Target, the flagellar protein FliT from Spongiibacter: MSIMNFRYQDVMSPRQRELKSLLDLSEQVLSFAELGDWGSAVKLQRHRRASMEEFFAQGCSAGESEQVASVIKYILDIDQQVSDVLYGYRNKLVQESGLASRNIRQLDNYISNSL

Starting binder, a nanobody (VHH) of 123 residues: QVQLQESGGGLVQPGGSLRLSCAASGDSIIINSAGWYRQAPGHQRELVAVKLPDGDEIYTESVKGRFTISRDNARKMVYLQMNSLKPEDTAVYYCNAKIRGRGASSGGSSEYWGQGTQVTVSS

Folding the sequences together gives this model.
Amino acid sequence: MSIMNFRYQDVMSPRQRELKSLLDLSEQVLSFAELGDWGSAVKLQRHRRASMEEFFAQGCSAGESEQVASVIKYILDIDQQVSDVLYGYRNKLVQESGLASRNIRQLDNYISNSL
Amino acid sequence: QVQLQESGGGLVQPGGSLRLSCAASGDSIIINSAGWYRQAPGHQRELVAVKLPDGDEIYTESVKGRFTISRDNARKMVYLQMNSLKPEDTAVYYCNAKIRGRGASSGGSSEYWGQGTQVTVSS
């Protein structure tokens, strides 16, 4: 159940390694967002979305469903943190004159791909 | 069936270069995306570089301008050219790839990982 137990698990099945990769990608998107590198964040978020779709296309066995749900809940919390960074940054740009049209376009692109 | 094997790691001085290679083996495989991750002792694994199916490349900030990911689809090889190496680049480097079989009528790609290769940057 604990993300700490999952994150530091010594031995992982192939499915667990895929789930860990989704978590790792999500944390990296947040890192790019915190650095203000929205171009990289958008590209990586698209890749993670595709990877998530592939992961769930294989189905989820009864034995893994609780762990998968726990990790996905944590990923959604990371996504909320990215959203908070995004709207904070966008609001700051709007207040400071609104002249950074390229940055706003990149943020708007991220928002449209995150829905 | 599908296996990824890294090579090219080793000990190098700061400012040096290394080229990591990753060989994908298996019958009739197609590499969809490929990347490199690294993990230093006591740290979480982090993305280093990924090459997407559309040709886009993503690098973590600390390696931009110094590392280059590439691939040879005919030979099923993925490479990481590492230049201007620094002590903080010391880690085990893992090859990662999304791979599908030729008869992928059953679905999309699956993810595979190599065993890792040690890179040590030290005087």
């Amino acid at each position: 159940m604990s993300i700490m137990n999952f994150r530091y698990q010594d031995v992982m099945s192939p499915r667990q390694r895929e789930l860990k990769s989704l978590l790792d990608l999500s944390e990296q998107v947040l890192s790019f967002a915190e650095l203000g590198d929205w171009g990289s964040a958008v590209k990586l978020q698209r890749h993670r979305r595709a990877s998530m779709e592939e992961f769930f296309a294989q189905g989820c066995s009864a034995g893994e469903s609780e762990q998968v749900a726990s990790v996905i809940k944590y990923i959604l919390d990371i996504d909320q943190q990215v959203s908070d960074v995004l709207y904070g940054y966008r609001n700051k740009l709007v207040q400071e004159s609104g002249l950074a049209s390229r940055n706003i376009r990149q943020l708007d692109n991220y928002i449209s791909n995150s829905l | 069936q599908v296996q990824l094997q890294e090579s090219g790691g080793g000990l190098v001085q700061p400012g040096g270069s290394l080229r990591l290679s990753c060989a994908a083996s298996g019958d009739s495989i197609i590499i969809n995306s490929a990347g490199w991750y690294r993990q230093a002792p006591g740290h979480q694994r982090e993305l280093v570089a990924v090459k997407l199916p559309d040709g886009d490349e993503i690098y973590t900030e600390s390696v931009k301008g110094r590392f280059t990911i590439s691939r040879d689809n005919a030979r099923k090889m993925v490479y990481l050219q590492m230049n201007s190496l620094k002590p903080e680049d010391t880690a085990v480097y893992y090859c990662n790839a999304k791979i599908r079989g030729r008869g992928a009528s059953s679905g999309g790609s699956s993810e595979y990982w190599g065993q890792g290769t040690q890179v040590t940057v030290s005087s």

The site is a mostly helical surface of FliT. In the starting design, binder Leu47 and Ile58 rest on a patch formed by target Gln28, Phe32, Lys43 and Leu44, with binder Leu52 against target His47. CDR3 reaches the polar target residues Ser21, Ser51 and Glu54, while the framework forms salt bridges to target Asp24 and Asp37. Residues are numbered sequentially along each chain, not by an antibody scheme. All structures and binding effects here are model predictions, with no experimental measurement behind them.

Each design is built from, and compared with, the best one so far, called the reference. The starting binder is the first reference.

The first change is Lys98Asn in CDR3. The lysine hydrogen-bonds to target Ser51 and forms a salt bridge with target Glu54. The change is expected to reduce affinity sharply, and Lys98 stays. The variant cannot be placed reliably on the target. Asparagine is shorter and uncharged, so it probably gives up these interactions with nothing in this design to compensate.

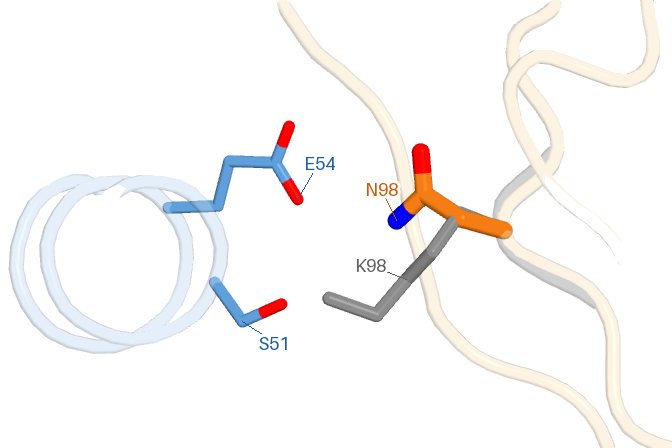
Lys98Asn laid onto the reference pose, with the old side chain in gray, the new one in orange, and target Ser51 and Glu54 in blue. These views use one predicted model apiece and draw its polar contacts as dashes; a bond that most other predictions lack is treated as absent in the text.

Ser109Pro alters a CDR3 serine that only grazes target Glu54. Predicted affinity is essentially unchanged, and the serine is kept. The proline rests against Glu54, while binder Gln44 stops packing against target Arg7. The gain and the loss may roughly cancel.

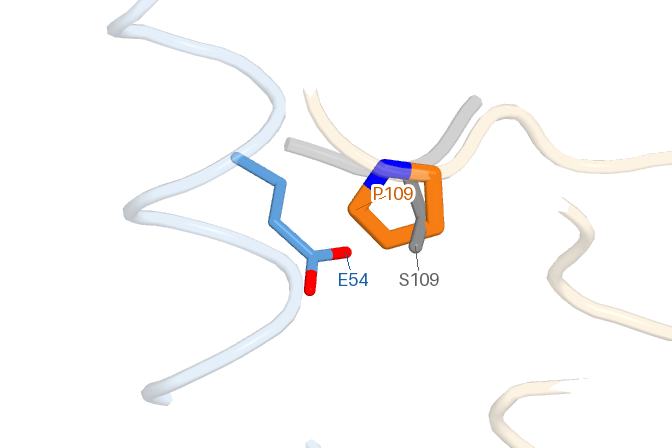
Ser109Pro beside target Glu54.

In CDR1, Ser33Gly removes a side chain that has marginal contact with target His47. This is expected to reduce affinity, so the reference stands. No dependable binding pose emerges. The faint original contact does not explain the result, though glycine's extra backbone freedom could loosen the loop.

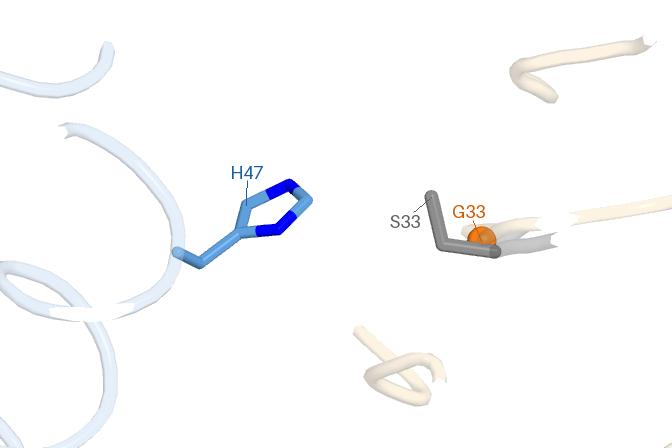
Ser33Gly laid onto the reference pose, near target His47.

Glu111Gln replaces an acid in CDR3 with its neutral amide. The glutamate hydrogen-bonds to target Ser21. The change is expected to enhance affinity, and this design becomes the reference. Gln111 keeps the Ser21 bond, adds a backbone hydrogen bond to target Arg17, and lies against target Arg17, Glu18 and Ser21. The pose also shifts. Binder Leu52 now meets target Lys43, binder Pro53 meets target His47, and binder Ser109 hydrogen-bonds to target Glu54. Packing is lost between binder Gln44 and target Arg7, and between binder Glu61 and target Leu35. Removing a charge near Glu18 may help the loop settle, but the benefit could belong to the new pose as a whole.

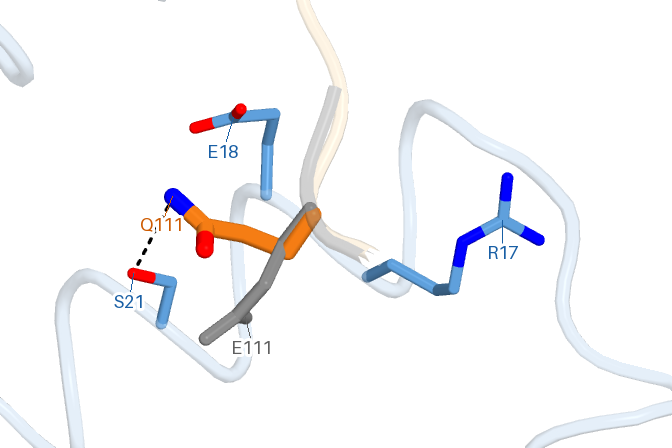
Glu111Gln with target Arg17, Glu18 and Ser21, the old binder laid onto the new pose.

Next is Gly107Pro, at a CDR3 position that brushes target Gln58. Affinity is expected to stay about level, and the change is not carried forward. The proline has no consistent contact with the target, which suggests that this spot tolerates a stiffer backbone but gains nothing from it.

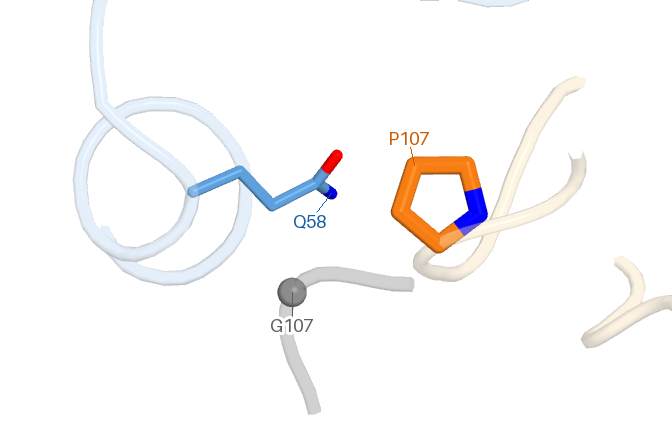
Gly107Pro near target Gln58, the old binder laid onto the new pose.

Ser109Ala takes the hydroxyl off the serine that now hydrogen-bonds to target Glu54. It is expected to reduce affinity greatly and is dropped. The model finds no convincing pose. Alanine's side chain cannot hydrogen-bond, so losing the link to Glu54 is a plausible cause. Proline was tolerated here, but in the earlier pose, where there was no such bond to lose.

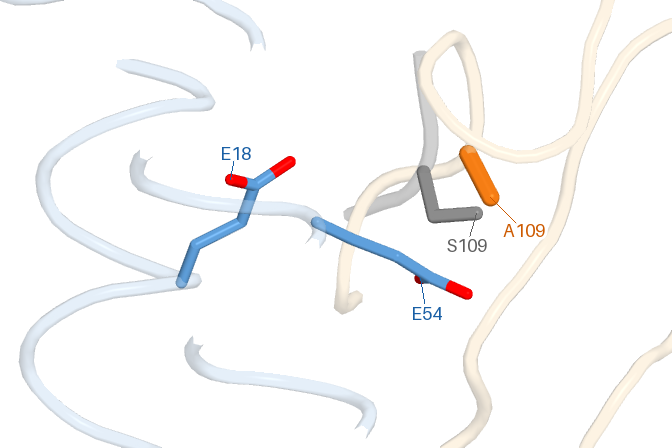
Ser109Ala with target Glu18 and Glu54.

Tyr112Lys changes a CDR3 aromatic residue that lies against target Arg17. A large reduction in affinity is expected, and the tyrosine remains. The variant's placement is uncertain. An aromatic ring is a good partner for arginine's flat, positive end, and lysine probably trades that fit for charge repulsion.

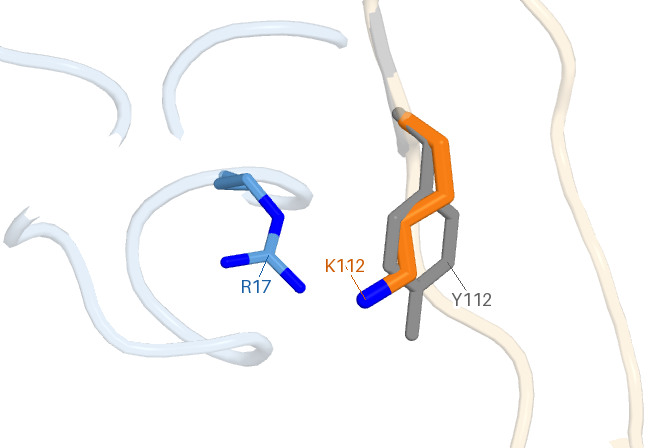
Tyr112Lys laid onto the reference pose, beside target Arg17.

The next design combines Tyr59Asn in CDR2 with Ser109Val and Ser110Thr in CDR3. Tyr59 skims target Phe32, and Ser109 bonds to target Glu54. Ser110 sits against target Pro14 and hydrogen-bonds to its backbone and to target Arg17. Together the changes are expected to reduce affinity severely, and none is kept. There is no trustworthy pose to inspect. Valine lacks the hydroxyl for Glu54, and adjacent branched side chains may crowd the loop, but the effect cannot be assigned to any one change.

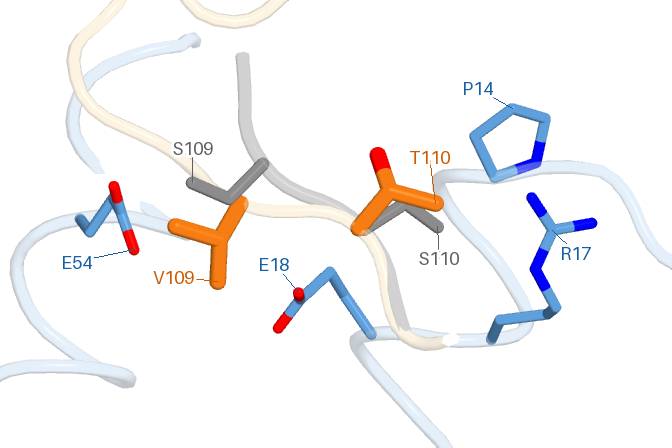
Ser110Thr and Ser109Val laid onto the reference pose, with target Pro14, Arg17, Glu18 and Glu54.

Ile58Val trims a carbon from the CDR2 side chain that nestles against target Phe32, Lys43 and Leu44. The smaller residue is expected to enhance affinity, giving a new reference with both Val58 and Gln111. Valine keeps the same partners, and binder Leu47 now reaches target Phe32 too. Slightly less bulk may let the neighboring hydrophobic side chains fit together more closely.

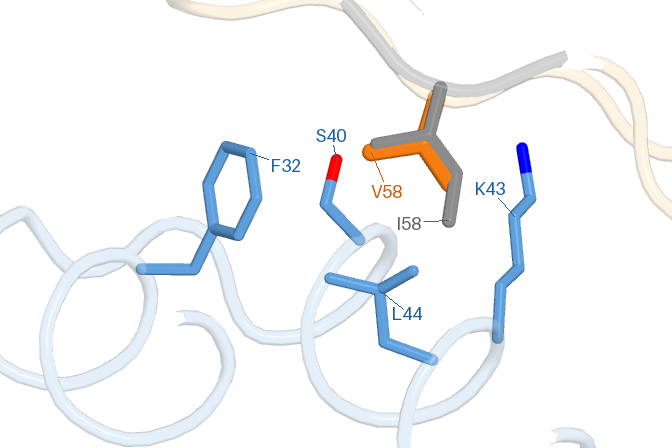
Ile58Val among target Phe32, Ser40, Lys43 and Leu44.

Tyr112Ser puts a small polar residue in place of the tyrosine, which in this reference touches target Arg17 only lightly. The change is expected to reduce affinity strongly and is set aside. The binder has no well-defined pose. Since neutral serine fares poorly as well, repulsion alone seems insufficient to explain this position. The ring itself probably matters, either for covering Arg17 or for supporting the loop.

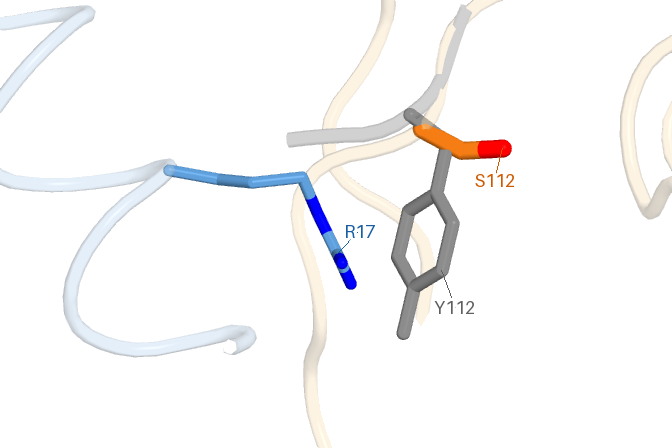
Tyr112Ser laid onto the reference pose, beside target Arg17.

Gln111Phe introduces a ring where glutamine contacts target Arg17, Glu18 and Ser21, with hydrogen bonds to Ser21 and, through the backbone, to Arg17. Reduced affinity is expected, so the reference is unchanged. Phenylalanine leans on target Ser21 and Ser51 and makes a backbone hydrogen bond to Glu18. Binder Tyr37, Leu47 and Ser110 gain contacts with target Asp24, Leu44 and Glu18, respectively. However, binder Ser109 loses its bond to target Glu54, and Ser110 leaves target Pro14. The bulky ring appears to rearrange the loop's polar contacts at a cost that the new ones do not repay.

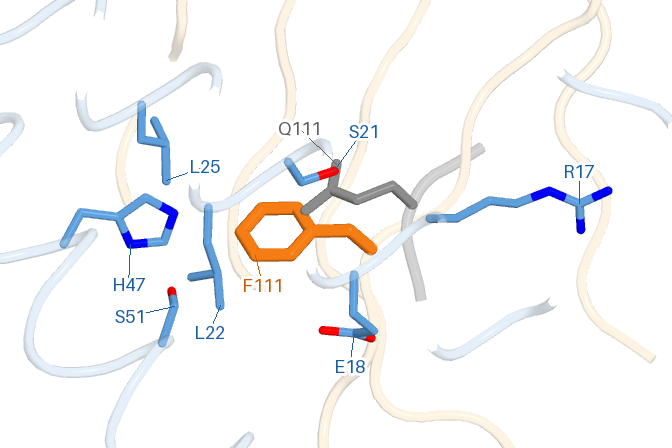
Gln111Phe with target Arg17, Glu18, Ser21, Leu22, Leu25, His47 and Ser51.

Ser106Pro affects a CDR3 serine in glancing contact with target Glu54. It is expected to reduce affinity substantially, and Ser106 is retained. The proline presses against Glu54, while binder Ser109 loses its hydrogen bond to that residue. Proline may constrain the loop so that a useful polar bond gives way to less useful packing.

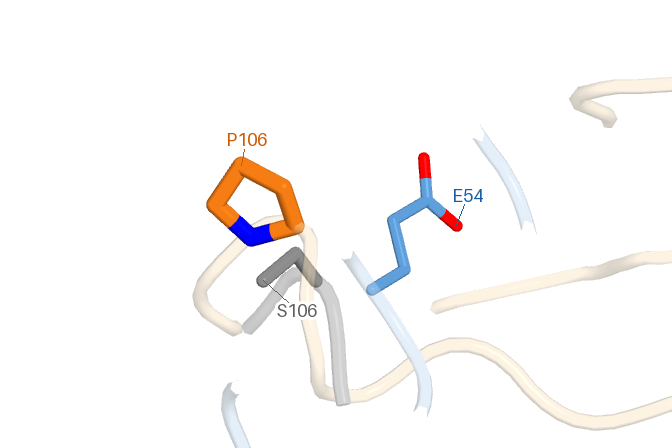
Ser106Pro beside target Glu54.

In CDR2, Glu57Gly strips the side chain from a residue whose backbone hydrogen-bonds to target Lys43. This change is expected to reduce affinity and is not adopted. The bond disappears, leaving glycine scarcely in contact with Lys43. Even a backbone interaction can depend on the side chain, probably here because glycine holds the chain less firmly in position.

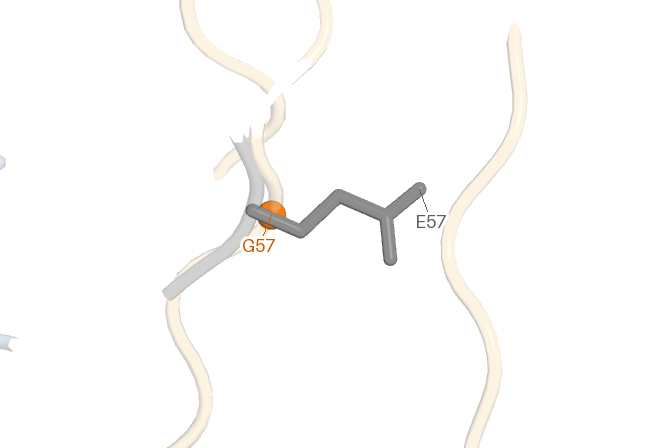
Glu57Gly, with no target residue close enough to be drawn.

Gln111Arg places a long, positive side chain where glutamine sits among target Arg17, Glu18 and Ser21. The expected result is a steep reduction in affinity, and the reference holds. No reliable complex is predicted. Arginine's length and its charge near Arg17 could both interfere, and the phenylalanine result also hints at limited room.

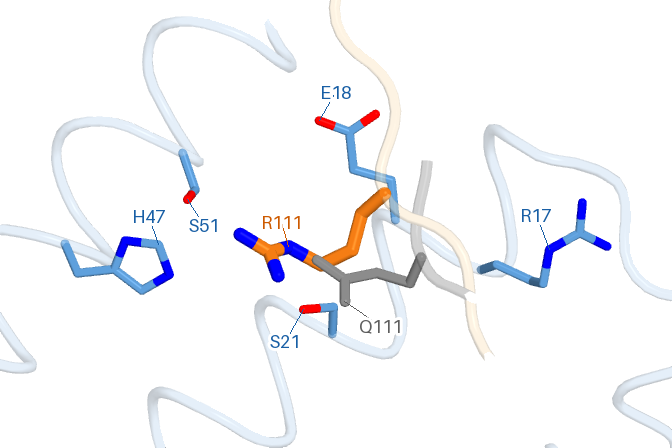
Gln111Arg with target Arg17, Glu18, Ser21, His47 and Ser51.

Lys98Thr, Gln111Glu and Tyr112Trp come together in CDR3. Lys98 bonds to target Ser51 and Glu54, Gln111 contacts target Arg17, Glu18 and Ser21, and Tyr112 just reaches Arg17. The combination is expected to enhance affinity and becomes the reference, with Val58 carried along.

Thr98 gives up the lysine's bonds and only brushes target Ser21, while Trp112 lies against Arg17. The restored Glu111 makes backbone hydrogen bonds with Arg17, rests on target Lys20, Ser21 and Asp24, and forms a salt bridge with Lys20, although Asp24 brings a like charge close. Binder Ser110 loses its contacts with target Pro14 and packs against Arg17. The larger ring and the salt bridge, which Glu111 lacked at the start, may outweigh the losses, but no change can be credited alone. Context evidently matters, since the earlier predictions favored keeping Lys98 and replacing Glu111.

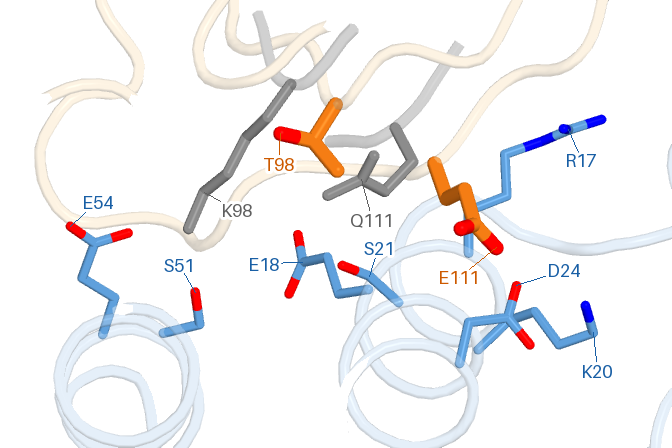
Gln111Glu and Lys98Thr with target Arg17, Glu18, Lys20, Ser21, Asp24, Ser51 and Glu54.

Ser106Arg replaces a serine that now lies at the edge of contact with target Gln58. It is expected to reduce affinity by a wide margin, so the serine stays. The new arginine comes close to target Arg15. Packing is also lost between binder Val58 and target Ser40, and between binder Glu111 and target Asp24. Repulsion between the arginines may disturb the fit, and the proline result suggests that this position is sensitive to shape as well.

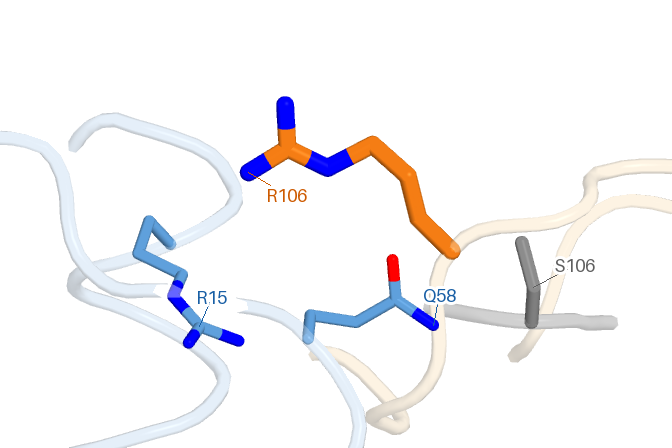
Ser106Arg with target Arg15 and Gln58.

Asn32Asp adds a negative charge in CDR1, where asparagine makes faint contact with target His47. No appreciable change in affinity is expected, and Asn32 is kept. Aspartate's contact with His47 is just as faint, so the position is probably too peripheral for the charge to matter.

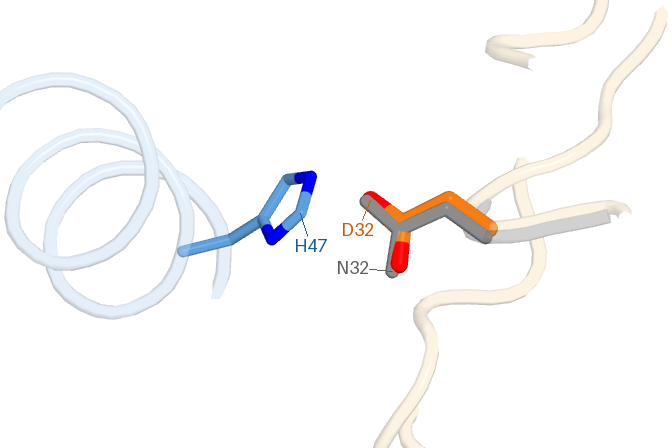
Asn32Asp near target His47.

The best design overall is the reference set by Lys98Thr, Gln111Glu and Tyr112Trp. With position 111 back at glutamate, it differs from the start by Ile58Val, Lys98Thr and Tyr112Trp. Together these are expected to enhance affinity greatly, and the interface is predicted with confidence.

Final binder: QVQLQESGGGLVQPGGSLRLSCAASGDSIIINSAGWYRQAPGHQRELVAVKLPDGDEVYTESVKGRFTISRDNARKMVYLQMNSLKPEDTAVYYCNATIRGRGASSGGSSEWWGQGTQVTVSS

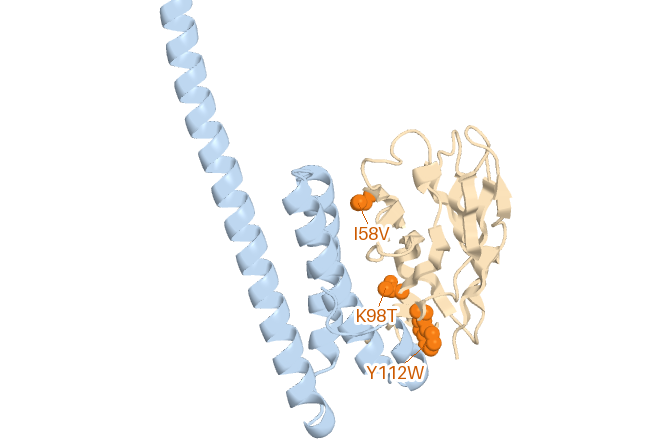
The whole final complex, with the target in pale blue, the binder in pale orange, and the side chains that differ from the start as orange spheres.

The predictions favor a binder that covers the patch around target Phe32 and Leu44 with compact hydrophobic side chains. Valine is preferred to isoleucine at binder position 58, with Leu47 alongside. Nearby, binder Leu52 and Pro53 cover target His47, and the backbone of binder Glu57 bonds to target Lys43. Polar pairs complete the final interface, although none was tested directly: binder Tyr37 with target Gln28, binder Lys64 with target Asp37, and binder Arg100 with target Glu54.

Around target Arg17, binder residues 110 to 112 carry the interface, followed by Trp113 against target Phe6 and Gln9. The predictions favor an aromatic ring at 112 and a medium-sized polar side chain at 111, either glutamine or, in the company of Thr98 and Trp112, a glutamate that pairs with target Lys20. They also favor keeping serine at binder position 106, and at 109 wherever it bonds to Glu54. They disfavor phenylalanine or arginine at 111, lysine or serine at 112, proline or arginine at 106, glycine at 33 or 57, and asparagine as a lone change at 98.